# Designing a minibinder against a FadR-family regulator

This site asks a binder to cover a greasy patch of helices while also suiting its polar, largely acidic border. Burying nonpolar side chains usually favors association, but burying a charge without a partner is costly. The target is a bacterial DNA-binding transcriptional regulator of the FadR family, and the binder is a helical protein of 83 residues.

Target sequence: MAIGTITKQRMDAAVYDALLADIKNGTWKSGEKLPSETDLGQRMGVSRVTVRAAIQRLQAIGLVEVKHGKGTYVVKPEEIYDMSNFERELDLTEKEFNEINALREAIEIQSIRLIMQQERVDLEAIGSAYFGMKRALAERNYEEYTKQDYMFHLSIILASGNDIFIQIINIFKNMYYKYFQELNKFMFENTKESEALLQSSLSSSDSHSKLYHYLTHQNDLDLNELMTTFTDGNKKRFQSYLQKRDRERKRKEAAQYSKKES

Starting binder: MDVEERARELLAIFKGNEDLLEYIVILLSSSNPEVGQRLYELLMANADEERRERIREKIREFREYWERFFDRNGRGRRFRALV

Structure prediction before any mutation:
């Protein structure tokens, strides 16, 4: 039968593309519940299994969330950064952090290049996060600073239009958020470092300002060199964080043995 | 964009960074297995046998480590075996 020549892969991709387009154009708004998998299958003339595969793919890139027993929802912006379900202490080695950080840098550099090649790109989310960072830093609010810092870099990857980059980053995004929260807390506890960052932010000479001005065509710089600054800074802070964490763990262990003698 | 086009796009974008391409193959085996598998096939087709063996070993080590890591951190994740 001629209709039967359409493969399962082609049907899955077609459903995914249609649902993605409807989320992007606002047919289903942030926080809204999608029709059931059965209803979508009926509307689109495909099996429920085909719809489920497409929804799983949308969930992998963070655009929808399947809530057990409640249905599928378009992700609200504030839920993208929710760490409530990541309860265990992350135990990332320096090597593993450096590998993941290098991956993020490579994807982000290519995302920026894709943005700069486009005639028109909506930079609203990037700009909102950038100015949010400046505000949070002036208020010395490291939690909000971390959220806006994370949103700034994630928004760049989203603006690239390459959903595979998003899928890759989503594997590690909650882990990144948690580690950057700890690294930024550590940086804010260092008065010299946090004050230096505040001063550079006030004069818009910090790395985030340089990148934002590059994206908005306000300067011309070596993108690879700038992104190396982010990577080297993160590497140095992570090394310092690990040394502090290891000293605290040894101190706790020694205290436990001392209690046994009391 | 179909699986072949996506895989070839990734190969082109990260040309000259073979270690990163291997990392991407492994990560995609979890999130987009069809593209991950095709990228793996393209990477292996462009490699001599010595390089292919190093890639297989790197993928094996990565899968074993990161599956244990995600198990330890309450977010189990499995990376599909690559053929």
């Amino acid at each position: 039968m001629a209709i039967g020549t359409i493969t399962k892969q082609r049907m899955d991709a077609a459903v995914y593309d249609a649902l993605l387009a409807d989320i992007k154009n606002g047919t289903w708004k942030s926080g809204e519940k999608l029709p059931s998998e059965t209803d979508l299958g009926q509307r689109m003339g495909v099996s429920r299994v085909t719809v489920r595969a497409a929804i799983q793919r949308l969930q992998a890139i963070g655009l929808v969330e399947v809530k057990h027993g409640k249905g599928t929802y378009v992700v609200k912006p504030e839920e993208i950064y929710d760490m409530s379900n990541f309860e265990r202490e992350l135990d990332l080695t320096e090597k593993e952090f450096n590998e993941i950080n290098a991956l993020r840098e490579a994807i982000e550099i290519q995302s920026i290049r894709l943005i700069m090649q486009q005639e028109r790109v909506d930079l609203e989310a990037i700009g909102s996060a950038y100015f949010g960072m400046k505000r949070a830093l002036a208020e010395r609010n490291y939690e909000e600073y971390t959220k806006q810092d994370y949103m700034f870099h994630l928004s760049i990857i989203l603006a690239s239009g390459n959903d595979i980059f998003i899928q890759i980053i989503n594997i590690f995004k909650n882990m990144y958020y948690k580690y950057f929260q700890e690294l930024n807390k550590f940086m804010f506890e260092n008065t010299k470092e946090s004050e230096a960052l505040l001063q550079s932010s006030l004069s818009s000479s910090d790395s985030h300002s340089k990148l934002y001005h590059y994206l908005t065509h306000q300067n011309d710089l070596d993108l690879n060199e700038l992104m190396t600054t982010f990577t080297d800074g993160n590497k140095k802070r992570f090394q310092s964080y690990l040394q502090k964490r290891d000293r605290e763990r040894k101190r706790k262990e020694a205290a436990q043995y001392s209690k046994k003698e009391s | 964009m179909d699986v072949e086009e996506r895989a070839r796009e990734l190969l082109a974008i990260f040309k000259g960074n073979e270690d990163l391409l291997e990392y991407i193959v492994i990560l995609l085996s979890s999130s987009n297995p069809e593209v991950g598998q095709r990228l793996y096939e393209l990477l292996m087709a462009n490699a001599d046998e010595e390089r292919r063996e190093r890639i297989r070993e790197k993928i094996r080590e990565f899968r074993e480590y990161w599956e244990r890591f995600f198990d330890r951190n309450g977010r189990g994740r499995r990376f599909r075996a690559l053929v």

All structures and outcomes here are computational predictions, and none has been tested by experiment. Each design applies swaps to the parent sequence, meaning the best binder so far, and is compared with it. Swaps come in pairs, so an outcome belongs to both.

## Helix 1 and helix 4

Design 1 is I13T+F70S. Binder Ile13, in helix 1, rests on target Gln110 and Phe165, while Phe70, in helix 4, covers target Ile171. The pair probably leaves the binder holding the target less tightly, and the parent sequence stays. No reliable pose emerges, so the new contacts are unknown. Putting small hydroxyl side chains at two nonpolar contacts plausibly removes too much buried surface.

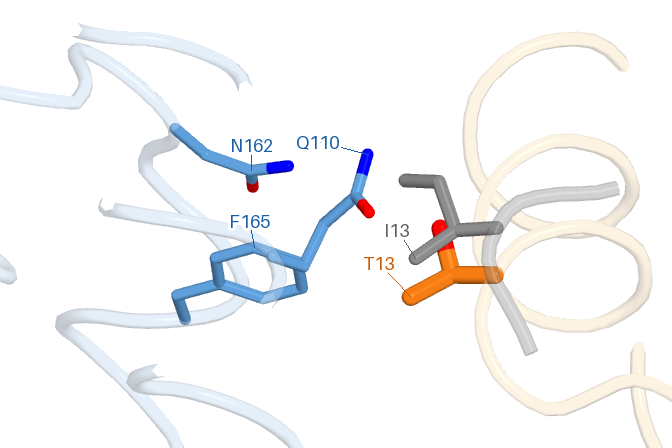
I13T beside target Gln110, Asn162 and Phe165, with the old side chain in gray, the new one in orange and target residues in blue. The close-ups each come from a single predicted structure, whose polar contacts are dashed; the text goes by what most predictions agree on, which may be fewer bonds.

Design 2 is Y65R+N73Y, both in helix 4. Binder Tyr65 lies against target Glu96 and hydrogen-bonds to it, and Asn73 touches target Phe86. The predicted verdict on binding is an improvement, and both swaps enter the parent sequence. Arg65 forms salt bridges with target Glu96 and Glu99, despite the like charge of target Lys95 nearby. Tyr73 keeps the Phe86 contact and hydrogen-bonds to the target backbone at Glu89 and Asp91. Charge pairing and the longer reach of tyrosine may both contribute.

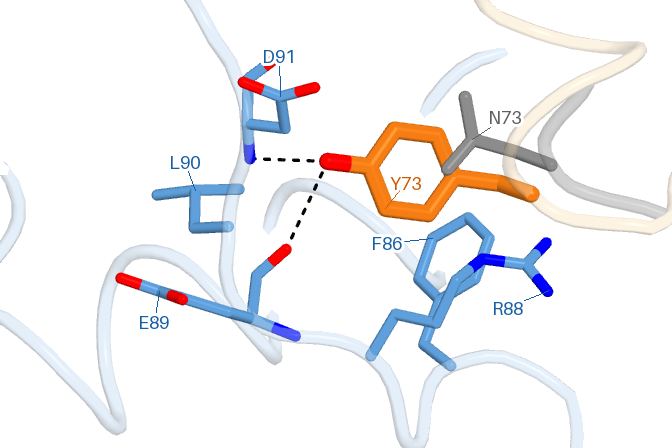
N73Y with target Phe86, Arg88, Glu89, Leu90 and Asp91.

Design 3, F70N+Y73D, replaces the binder rings that meet target Ile171 and Phe172 (Phe70) and the target loop around Phe86 (Tyr73). This reads as a loss for predicted binding, and neither swap is kept. The pose moves, Asn70 only grazes target Asn174, and Asp73 finds no lasting partner. Short polar side chains seem poor substitutes for the rings, and the acidic loop may repel aspartate.

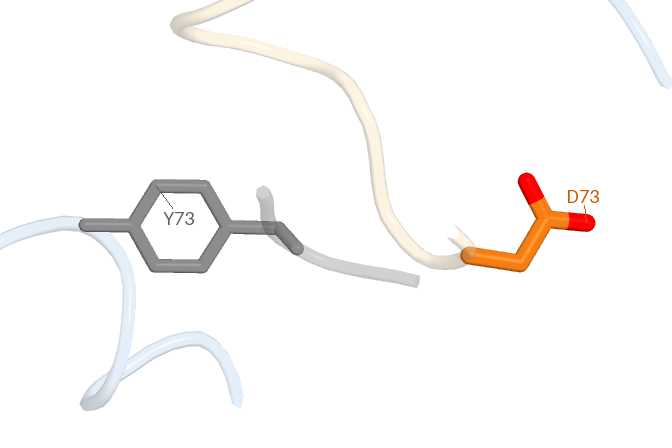
Y73D with the old binder overlaid on the new pose, and no target residue near enough to draw.

## The end of helix 2 and its neighbors in helix 4

Design 4 is S31V+F69L. Binder Ser31, at the end of helix 2, just brushes target Gln167 and Ile171, and Phe69 sits on target Leu92 and Met175. Binding is predicted to tighten, so both swaps carry forward. Val31 now packs against the residues that serine only brushed. Leu69 keeps the partners of phenylalanine, while binder Phe70 and Tyr73 also reach target Met175. Valine likely fills a gap, and leucine may let its neighbors settle closer.

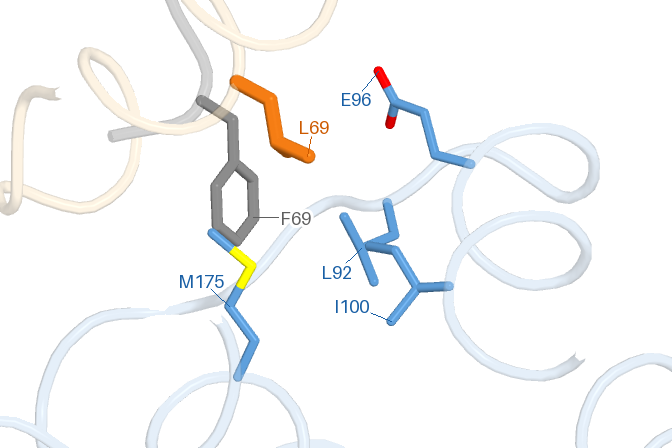
F69L among target Leu92, Glu96, Ile100 and Met175.

Design 5, V31D+R65Y, changes the valine lying on target Gln167 and Ile171 and the arginine paired with target Glu99. Modelled binding is much worse, and the parent sequence stands. Asp31 hardly reaches Ile171, and Tyr65 rests on target Glu96 with no salt bridge. A carboxylate is costly to strip of water beside a nonpolar surface, which probably compounds the lost charge pair.

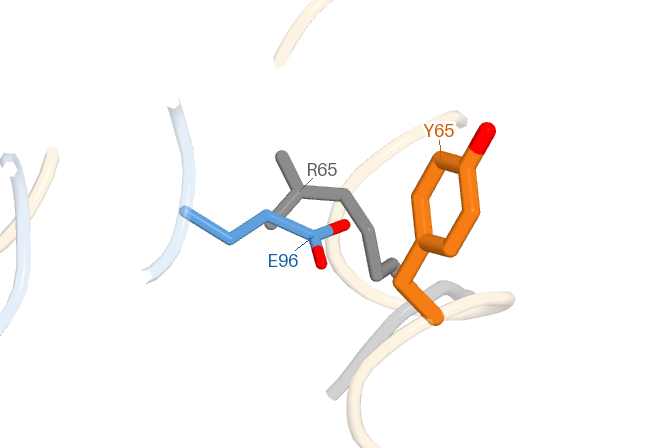
R65Y near target Glu96, with the old binder overlaid on the new pose.

Design 6 is V31L+F70W. Binder Val31 contacts target Gln167 and Ile171, and Phe70 spans target Ile171, Phe172 and Met175. The prediction is a large loss for binding, so both are dropped. Leu31 adds target Ile168 and a backbone hydrogen bond with Gln167, but Trp70 retains only Ile171. The binder shifts, and its Leu28, Asn32 and Leu69 lose contacts. Two larger side chains around Ile171 may crowd the interface.

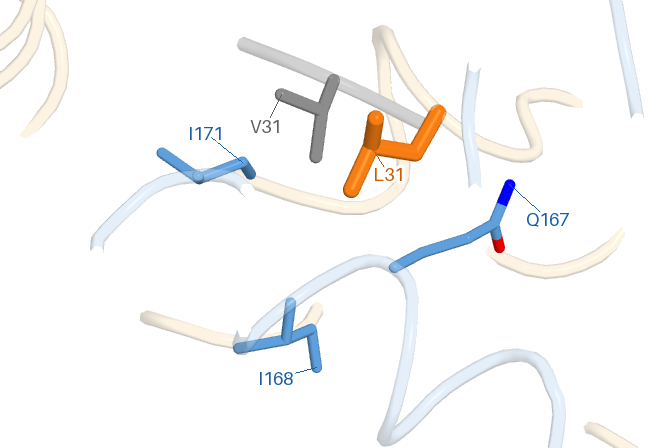
V31L against target Gln167, Ile168 and Ile171.

## The central hydrophobic patch

Design 7, L10V+F14L, alters helix 1, where binder Leu10 meets target Ile164 and Phe14 lies on target Ala106, Gln110 and Phe165. The binder is expected to hold the target far less tightly, and the swaps are discarded. In a shifted pose, Val10 scarcely meets Ile164 and Leu14 has no stable contact. Both remain hydrophobic, so lost reach and shape are the likelier explanation.

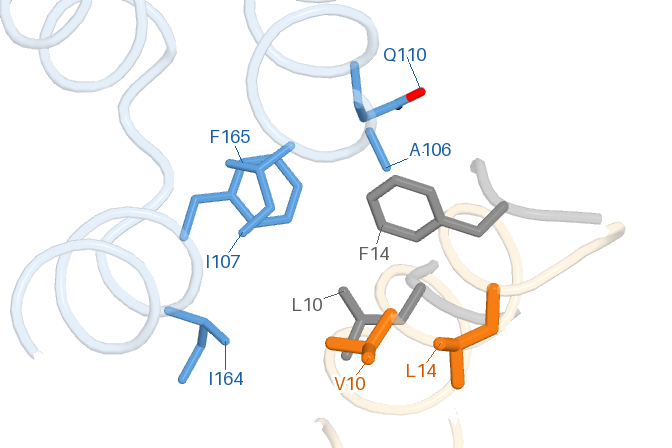
F14L and L10V with target Ala106, Ile107, Gln110, Ile164 and Phe165.

Design 8 is L27I+Y73R. Binder Leu27, in helix 2, touches target Leu103, Ile171 and Phe172, and Tyr73 touches target Leu90 and Met175. Predicted binding worsens, leaving the parent sequence unchanged. Ile27 keeps Phe172 but trades its other partners for target Ile168. Arg73 makes no lasting contact despite the acidic loop nearby, which suggests that the ring at this position matters more than charge.

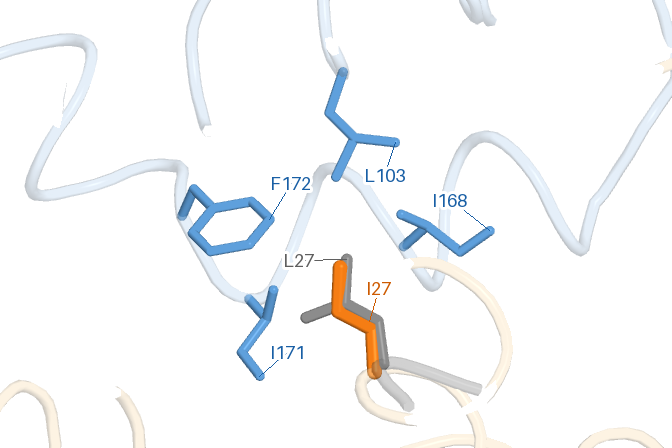
L27I among target Leu103, Ile168, Ile171 and Phe172.

Design 9 is L28I+F62Y. Binder Leu28, in helix 2, covers target Ile164 and Ile168, while Phe62, in helix 4, skims target Glu99. This comes out as a large loss in computed binding and is set aside. Ile28 keeps the same partners and Tyr62 hydrogen-bonds to target Lys95, but the pose moves. Binder Arg6 loses its salt bridge to target Asp163, and Asn32 its hydrogen bond to target Gln167. Either the new branching or the added hydroxyl could be displacing the binder.

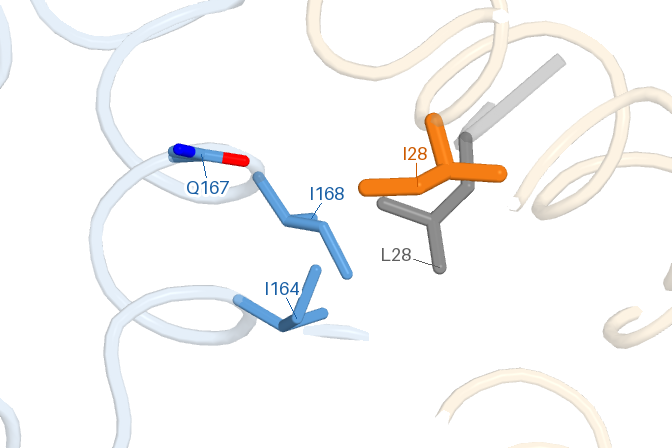
L28I beside target Ile164, Gln167 and Ile168.

## The binder's loops and the acidic rim

Design 10, N32Y+R65Q, replaces the loop asparagine that hydrogen-bonds to target Gln167 and the arginine that pairs with target Glu99. Binding probably becomes much weaker in the model, and the parent sequence remains. Tyr32 lies across target Tyr16, Ile164 and Gln167, while Gln65 touches target Glu96 and hydrogen-bonds to Glu99. The extra packing apparently cannot repay the loss of the original hydrogen bond and salt bridge.

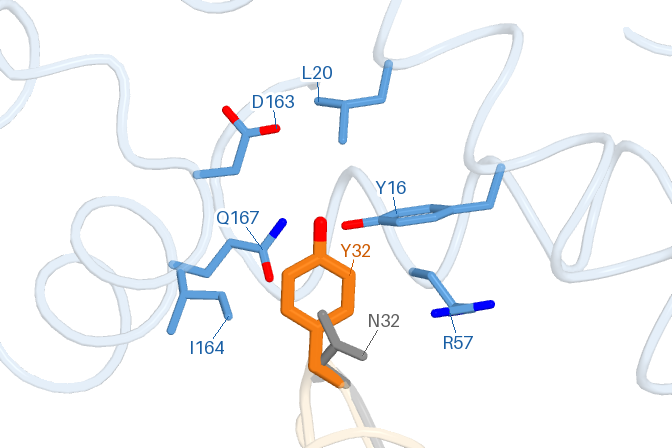
N32Y with target Tyr16, Leu20, Arg57, Asp163, Ile164 and Gln167, the old binder overlaid on the new pose.

Design 11 is N32K+R77L. Binder Asn32 bonds to target Gln167, and Arg77, in the tail after helix 4, leans on target Ile171. The computed verdict is worse binding, so neither is retained. The pose changes, Lys32 touches Gln167 without the hydrogen bond, and Leu77 moves to target Tyr81. Both replacements of Asn32 thus give up its bond, hinting that a small amide suits this loop.

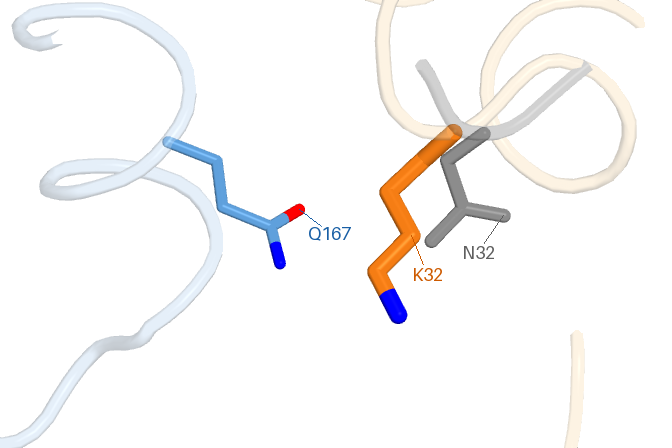
N32K next to target Gln167, with the old binder overlaid on the new pose.

Design 12, R65Y+R77E, removes the arginines facing target Glu99 and Ile171, respectively. The model counts this as a loss for binding, and the parent sequence holds. The binder moves, with Tyr65 lying on target Leu92 and hydrogen-bonding to target Glu96, and Glu77 left without a regular partner. Every design that removes Arg65 fares worse, which is consistent with a useful salt bridge, although each includes another swap.

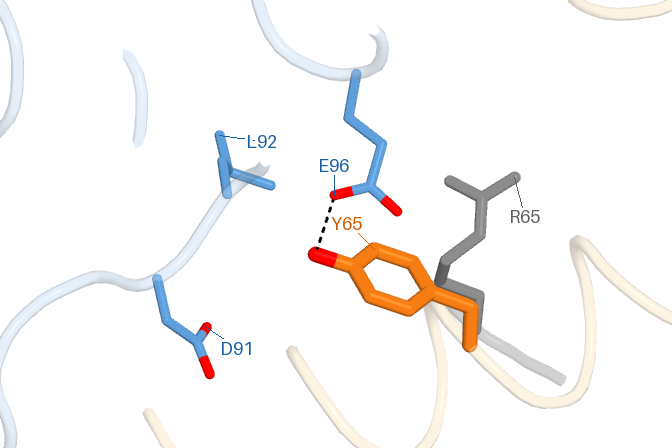
R65Y near target Asp91, Leu92 and Glu96, with the old binder overlaid on the new pose.

## Around target Leu103 and Ala106

Design 13 is L20A+Y23H, both in helix 2. Binder Leu20 sits on target Leu103 and Ala106, and Tyr23 lies against target Glu99 and hydrogen-bonds to it. Tighter binding is predicted, and both swaps join the parent sequence. Ala20 makes only glancing contact, and His23 settles on Leu103. Binder Phe14 gains target Ile107 and Arg65 packs against Glu99, though Val31 and Leu69 each give up a contact. Smaller side chains may let their neighbors seat better, but the contacts do not clearly explain the gain.

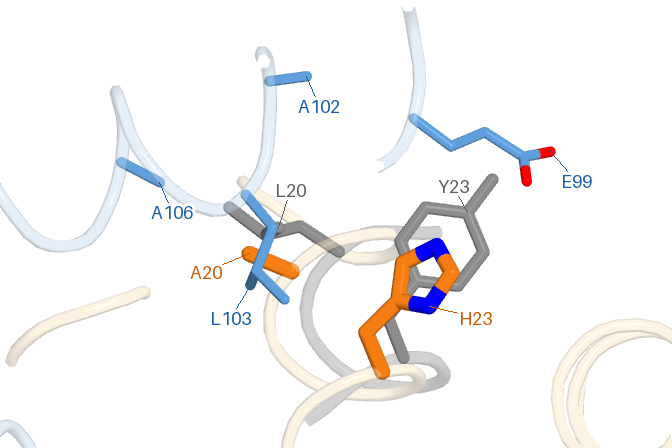
Y23H and L20A with target Glu99, Ala102, Leu103 and Ala106.

Design 14 is F14G+R72M. Binder Phe14 fits among target Ala106, Ile107, Gln110 and Phe165. Arg72, in helix 4, has a salt bridge to target Glu96 and a backbone hydrogen bond with target Arg88. Predicted binding declines, and the pair is rejected. Gly14 has no steady contact, although nearby helix 1 residues pick up new ones, and Met72 rests on target Phe86 and Leu90. These additions probably fall short of replacing the ring and the charge pair.

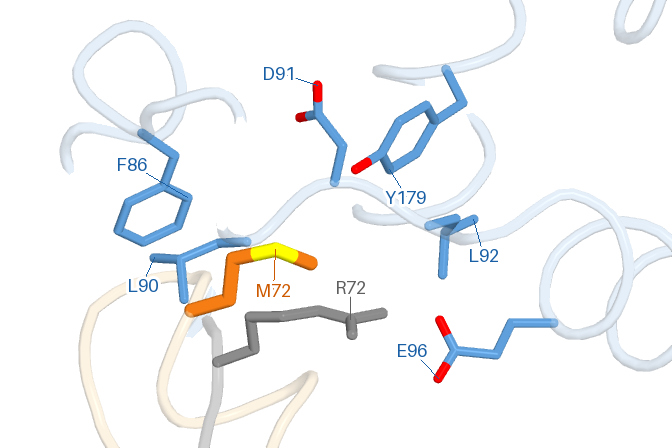
R72M with target Phe86, Leu90, Asp91, Leu92, Glu96 and Tyr179.

## Helix 4 and the tail

Design 15 is R51E+R77V. Binder Arg51, in helix 4, has no regular contact with the target, while Arg77 rests on target Ile171. The prediction is a gain for binding, and both swaps are carried forward. Glu51 also stays clear of the target, but Val77 packs on target Ile61. Binder Val31 now reaches target Ile61 and Leu63, and Ser30 forms a backbone hydrogen bond with target Tyr16. Valine may help close a small hydrophobic cluster that leucine and glutamate did not reach, though an indirect effect of Glu51 cannot be excluded.

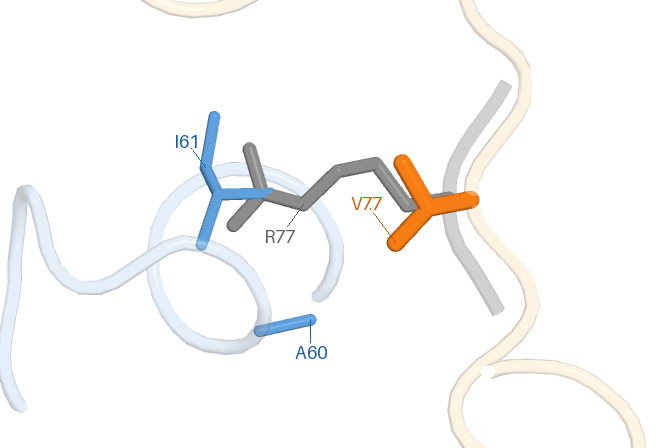
R77V beside target Ala60 and Ile61, with the old binder overlaid on the new pose.

Design 16 is W66Y+R72M. Binder Trp66, in helix 4, covers target Phe172 and Met175, while Arg72 pairs with target Glu96 and bonds to the backbone of target Asp91. The binder is expected to bind less tightly, so the parent sequence stays. Tyr66 keeps only Phe172, and Met72 makes a backbone hydrogen bond with target Arg88. Binder Arg68 takes over the Glu96 salt bridge, but Phe70 loses Met175. Reduced cover of that methionine may account for part of the decline.

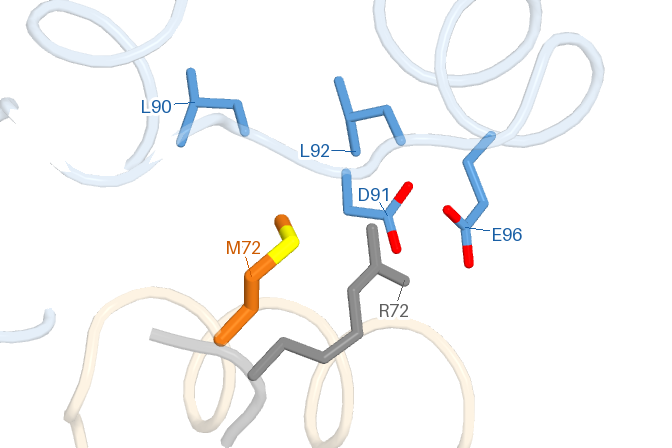
R72M near target Leu90, Asp91, Leu92 and Glu96.

## What the target favors

Design 15 is the best overall, with a confidently modelled interface and far better predicted binding than the start. It carries L20A+Y23H+S31V+R51E+Y65R+F69L+N73Y+R77V.

Final binder: MDVEERARELLAIFKGNEDALEHIVILLSSVNPEVGQRLYELLMANADEEERERIREKIREFRERWERLFDRYGRGVRFRALV

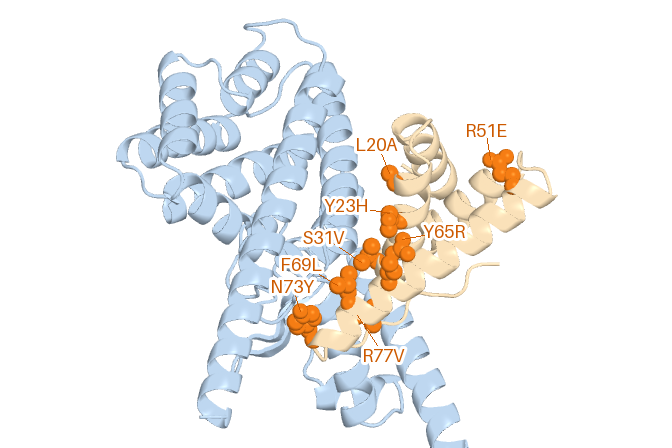
The final complex, with the target in pale blue, the binder in pale orange and side chains that differ from the start as orange spheres.

The predictions favor a closely fitted nonpolar center, though paired swaps leave each position's share uncertain. Binder Leu10 and Leu28 cover target Ile164, and Phe14 supplies a ring beside target Phe165. Binder Leu27, Trp66, Leu69 and Phe70 cover the stretch formed by target Ile171, Phe172 and Met175. Compact valines at binder positions 31 and 77 suit target Ile61, and smaller residues are accommodated at binder positions 20 and 23.

At the rim, the predictions favor binder Arg65 and Arg72 facing target Glu99 and Glu96, with Arg6 opposite target Asp163. They also favor Tyr73, which both packs on the target loop and bonds to its backbone, and a small polar Asn32, which ends up bonded to target Lys24.

They argue against shrinking binder Phe14 or Trp66, putting polar residues at 70, placing charges at 31 or 73, and removing the rim arginines. Enlarging 31 and 70 together also fares poorly, as do the designs with isoleucine at 27 or 28, so shape appears to count as much as hydrophobicity.